Biochemist: What surface of the target does the binder cover?

Structural biologist: A largely hydrophobic patch of loops and helices on a molybdopterin dinucleotide-binding domain-containing protein from the TACK group. The 77-residue minibinder lays its first and third helices across it. All structures and binding effects here are computed, and none has been checked experimentally.

Biochemist: The target sequence is: MSLELDLIIEGFHDFEKAKRLGSLSEEYSKEASTLYLSKEDASALGVSEGDVVEVSSKAGSLKARVKVSNEVKKGLAFMPPSPCSMALISSSEYPLIIKVKVSKSTGEPTSLATLLPS

The starting binder is: DMLVELFRKFFKFFIQKFEYILRMNPYDKGIQAMHTEILAVAIEKYEQALKVEDPKEARKIFDQYTAEVGDVRKKHN

What does Gln16Asn do in the binder's first helix?

Structural biologist: It is predicted to boost binding greatly and becomes the current lead. Gln16 rests against target Tyr94, whereas the shorter Asn16 hydrogen-bonds to the backbone of target Ser92. The pose shifts, and binder Lys9 also bonds to Ser92, so better anchoring of this loop may explain the gain.

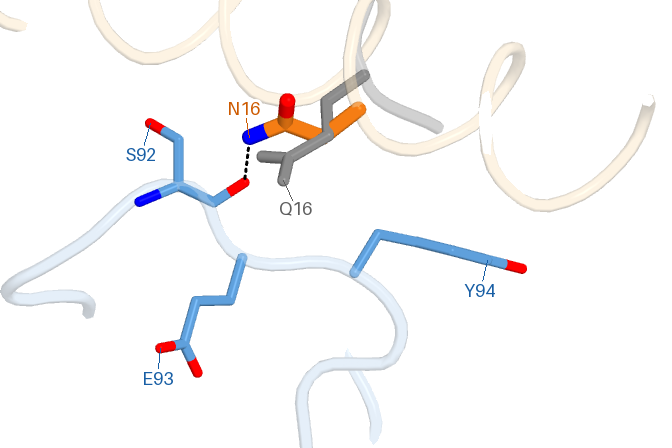
Gln16Asn beside target Ser92 and Tyr94, with the old side chain gray, the new one orange and target residues blue. Only one of the repeated predictions is pictured each time, with dashes for its possible hydrogen bonds; only those that persist from model to model count as bonds in the text.

Biochemist: What about Phe14Tyr/Asn25Trp/Asn77Asp?

Structural biologist: Computed binding goes down. Either ring at position 14 meets target Pro81, and loop positions 25 and 77 make no lasting contact, so the contacts leave the loss unexplained.

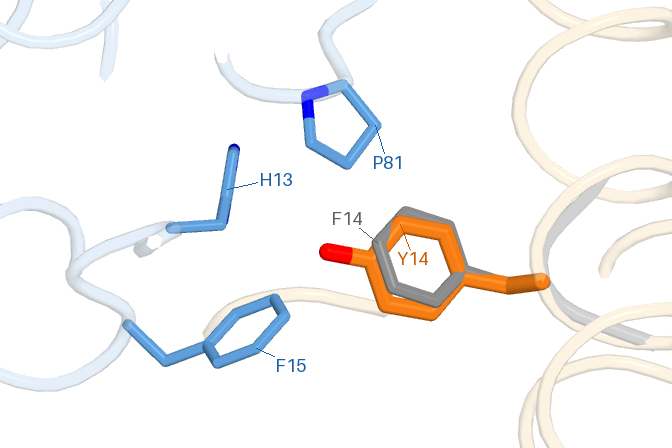
Phe14Tyr near target His13, Phe15 and Pro81.

Biochemist: And Lys56Tyr, in the third helix?

Structural biologist: Predicted binding is about unchanged, so the current lead stays. Lys56 grazes target Pro117, while tyrosine lies against target Leu116. However, binder Phe10 loses target Pro81 as the pose shifts, perhaps cancelling any benefit.

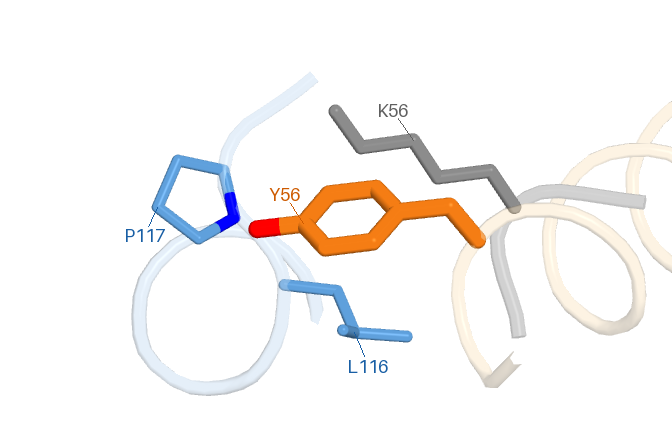
Lys56Tyr beside target Leu116 and Pro117.

Biochemist: How does Phe7Met/Lys12Tyr fare?

Structural biologist: It is expected to reduce affinity sharply. Phe7 sits against target Pro83 and Leu112, and the flexible methionine holds neither. Position 12 touches target Ser92 either way. The lost hydrophobic packing is a plausible cause, although the mutations are not separated.

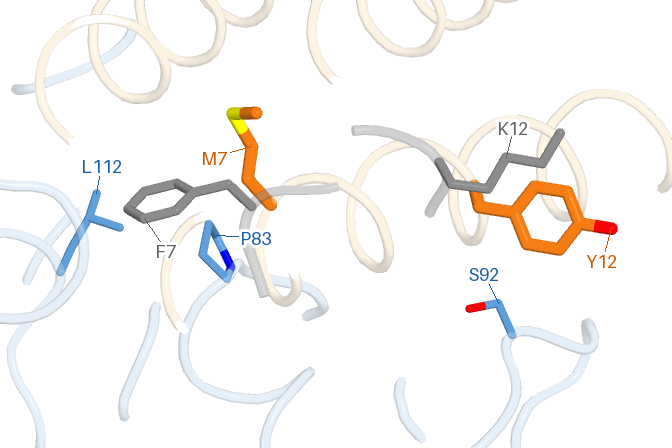
Phe7Met/Lys12Tyr with target Pro83, Ser92 and Leu112.

Biochemist: What happens with Arg59Ile?

Structural biologist: Computed binding goes down. From the third helix, the long arginine spans target Leu112 and Leu116, but isoleucine reaches only Leu116. Binder Pro55 also loses Leu116, suggesting looser packing at this end.

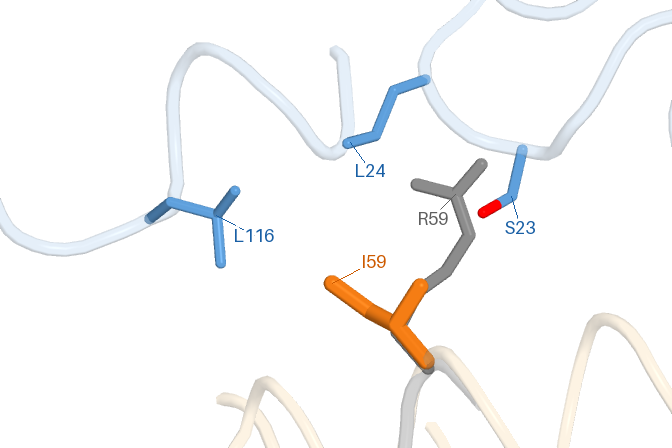
Arg59Ile near target Ser23, Leu24 and Leu116.

Biochemist: And Leu6Val/Tyr20Val/Tyr65Arg?

Structural biologist: That is predicted to diminish binding severely, and no reliable pose emerges. In the current lead, Leu6 contacts target Met86 and Ala87, Tyr20 covers target Tyr94 and Pro95, and Tyr65 has no steady partner. The smaller valines may leave both first-helix sites underfilled.

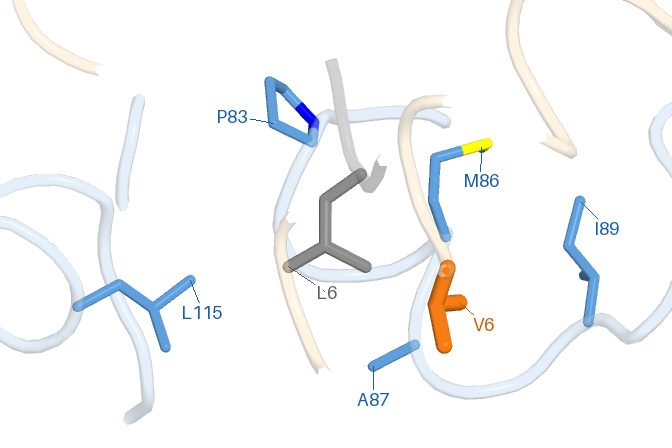
Leu6Val overlaid on the current lead's pose, near target Met86 and Ala87.

Biochemist: What does Thr66Leu do?

Structural biologist: It is expected to reduce affinity. Thr66, in the third helix, only brushes target Ser29, while leucine reaches target Phe15, Ala18 and Tyr28. Binder Phe13 loses target Ile9, but given the added packing, the contacts do not readily explain the decline.

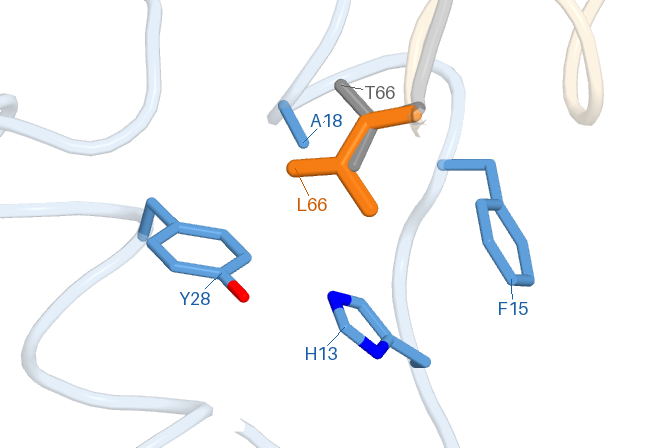
Thr66Leu among target Phe15, Ala18 and Tyr28.

Biochemist: How about Lys9Arg/Lys17Asp/Arg73Pro?

Structural biologist: Computed binding goes down steeply, leaving no trustworthy pose. Beforehand, Lys9 hydrogen-bonds to the backbone of target Ile89, Lys17 forms a salt bridge with target Glu10, and Arg73 touches target Leu24. Aspartate could repel Glu10 and proline could disrupt the third helix, but neither can be singled out.

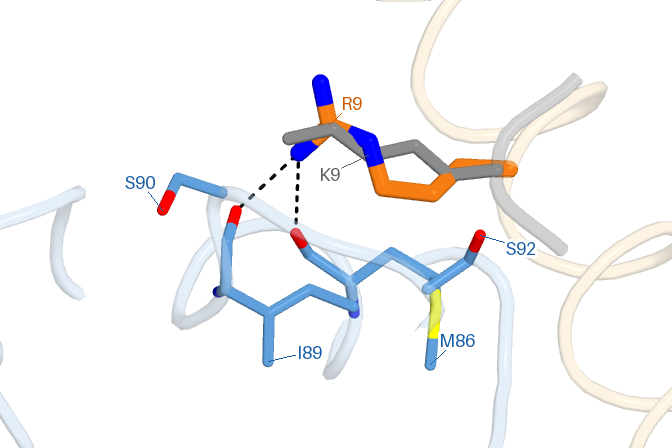
Lys9Arg near target Met86, Ile89 and Ser92.

Biochemist: What comes of Arg59Leu/Arg73Lys/Asn77Gln?

Structural biologist: This trial is predicted to diminish binding. Position 59 trades target Leu112 and Leu116 for Leu24, position 73 moves from target Leu24 to Phe15, and position 77 stays unengaged. Binder Pro55 again loses Leu116, which may contribute.

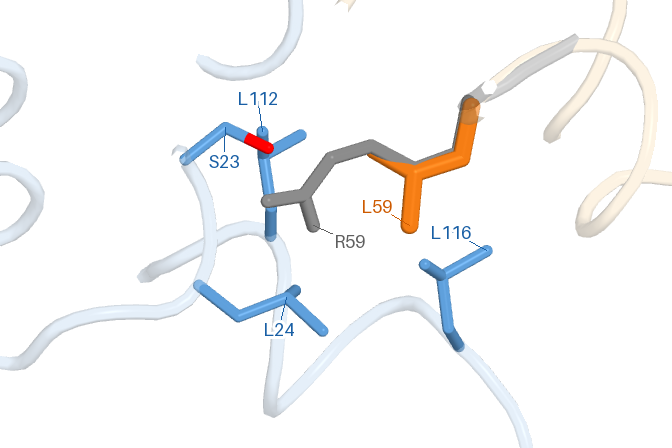
Arg59Leu with target Leu24, Leu112 and Leu116.

Biochemist: And Phe62Val/Val69Tyr/Arg73Ile?

Structural biologist: Computed binding goes down. Phe62 fits against target Pro83 and Leu112, whereas valine scarcely reaches Pro83. Tyr69 only skims target Phe15 and Tyr28, and Ile73 has no stable contact. The third helix seems to lose more packing than it gains.

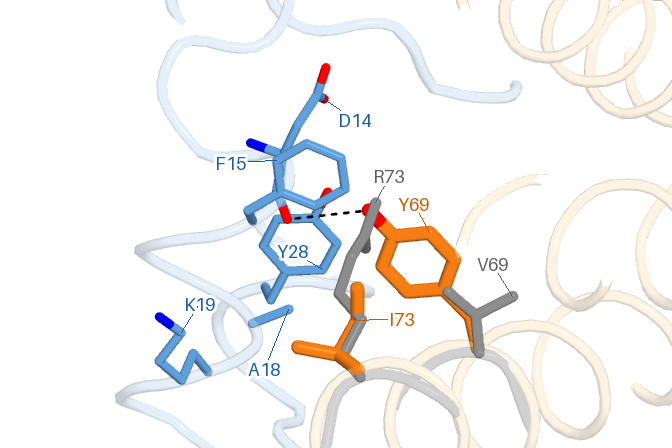
Val69Tyr/Arg73Ile near target Phe15, Lys19 and Tyr28.

Biochemist: What about Phe14Met/Lys56Tyr/Arg59Val?

Structural biologist: Together they are expected to enhance affinity, and all three enter the current lead. Met14 keeps the contact with target Pro81. Tyr56 meets target Leu116 and hydrogen-bonds to the Pro117 backbone, while Val59 retains Leu116 and swaps target Leu112 for Leu24. In the shifted pose, binder Asp63 bonds to the backbone of target Ser23. Since Lys56Tyr alone is neutral, the gain appears to need at least one companion mutation.

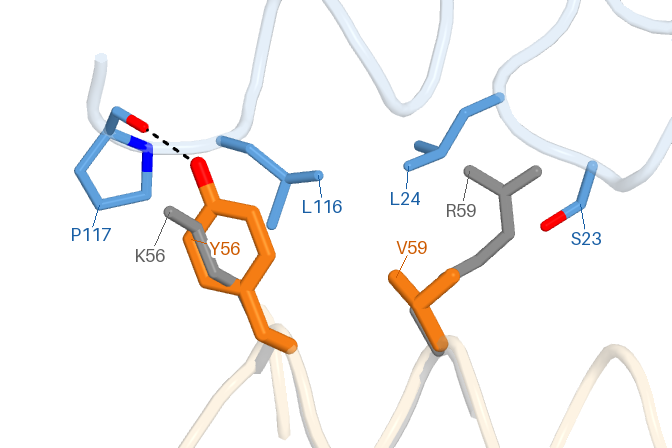
Lys56Tyr/Arg59Val with target Ser23, Leu24, Leu116 and Pro117.

Biochemist: How does Asn16Trp/Tyr20Thr/Thr66Ile compare?

Structural biologist: It is predicted to diminish binding. Trp16 contacts target Tyr94 and Leu96 but gives up the hydrogen bond to Ser92, which binder Lys9, Lys12 and Phe13 also release. Thr20 loses target Tyr94 and Pro95. These losses along one loop probably outweigh Ile66 adding target Phe15 to the existing Ala18 contact.

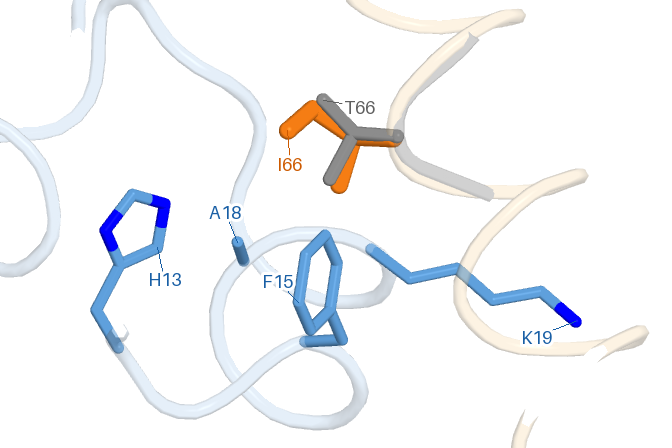
Thr66Ile near target Phe15 and Ala18.

Biochemist: And Phe7Ile/Thr66Leu?

Structural biologist: Computed binding goes up, making this the current lead. Ile7 keeps target Pro83 but releases Leu112, which binder Val59 and Phe62 now cover. Position 66 extends from target Ala18 to Phe15 and Tyr28 as well. Thr66Leu alone is unfavorable in the earlier lead, so its value may depend on Ile7 or the intervening mutations.

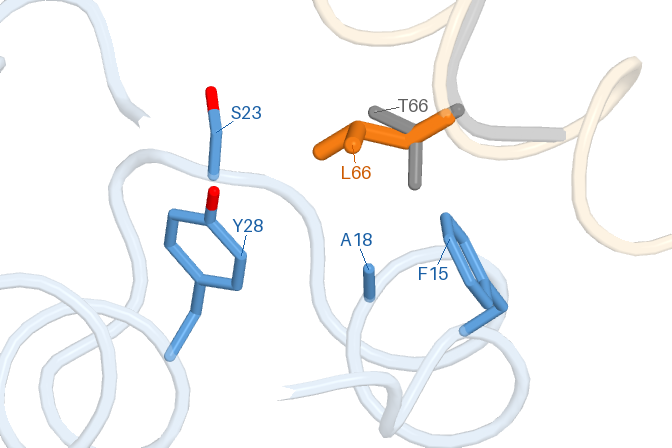
Thr66Leu beside target Phe15, Ala18, Ser23 and Tyr28.

Biochemist: What does Glu19Lys/Phe62His do?

Structural biologist: Expected affinity stays about level, and neither mutation is kept. Position 19 has no steady contact either way. Phe62 touches target Ser23, Tyr28, Pro83 and Leu112; histidine keeps Pro83 and hydrogen-bonds to Ser23, possibly compensating for the lost packing.

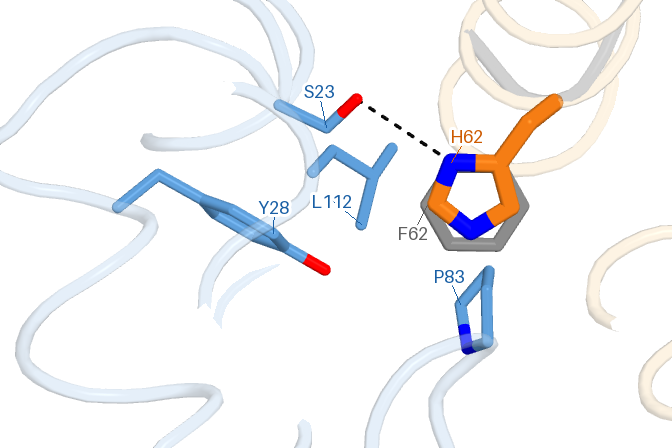
Phe62His among target Ser23, Tyr28, Pro83 and Leu112.

Biochemist: How about Leu6Ser/Leu66Phe/Arg73Met?

Structural biologist: This trial is expected to reduce affinity greatly. Small, polar Ser6 keeps target Pro83 but loses Met86 and Ala87. Phe66 adds target His13, and position 73 stays on target Phe15. Lost hydrophobic cover at position 6 is a likely contributor, consistent with the trial containing Leu6Val, though neither isolates it.

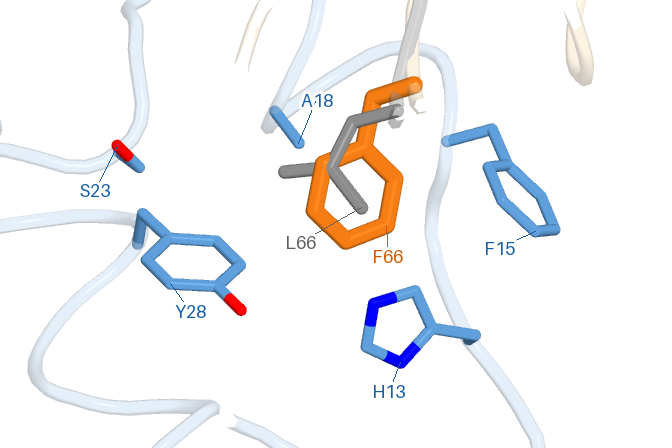
Leu66Phe near target His13, Phe15, Ala18 and Tyr28.

Biochemist: And Ile15Val/Phe62His?

Structural biologist: Computed binding is essentially unchanged, so the current lead stands. Neither residue at position 15 engages the target steadily, and His62 again exchanges some packing for a hydrogen bond to target Ser23.

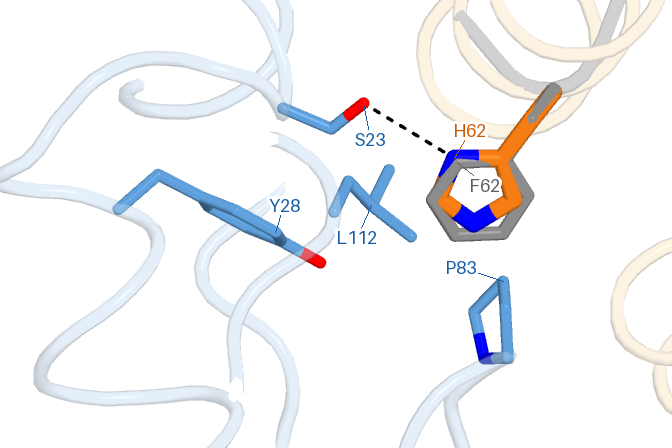
Phe62His with target Ser23, Tyr28, Pro83 and Leu112.

Biochemist: Which design ranks highest overall?

Structural biologist: The one carrying Phe7Ile/Phe14Met/Gln16Asn/Lys56Tyr/Arg59Val/Thr66Leu, which is predicted to bind far better than the start, with a confidently modeled interface.

Its sequence is: DMLVELIRKFFKFMINKFEYILRMNPYDKGIQAMHTEILAVAIEKYEQALKVEDPYEAVKIFDQYLAEVGDVRKKHN

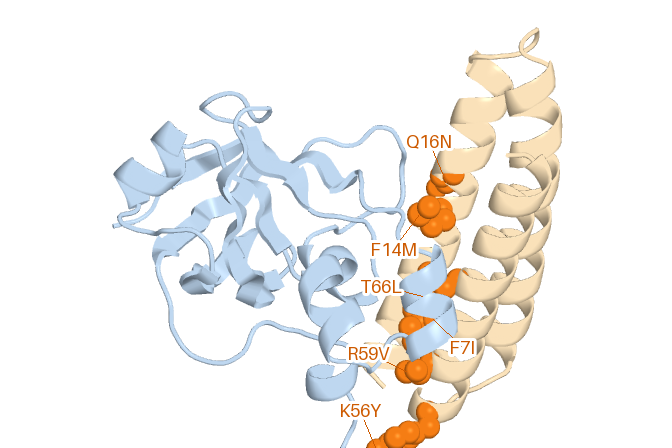
The final complex, with the target pale blue, the binder pale orange and the mutated side chains as orange spheres.

Biochemist: So what does this target want from a binder?

Structural biologist: On the first helix, the predictions favor hydrophobic Leu6, Phe10 and Phe13 over the target's Pro81 to Ala87 stretch, and aromatic Tyr20 against target Tyr94 and Pro95. Polar anchors accompany them: Lys9 bonds to target backbone, Lys17 pairs with target Glu10, and the short amide of Asn16, the only individually demonstrated gain, bonds to target Ser92.

On the third helix, they favor Tyr56, Val59 and Leu66 against nonpolar target surface, though only within combinations, and a ring at position 62, either phenylalanine or histidine. They disfavor combinations that shrink positions 6, 20 or 62, give up the Ser92 bond, or pair a charge reversal at 17 with a helix proline. Extra hydrophobic contact alone does not ensure better computed binding.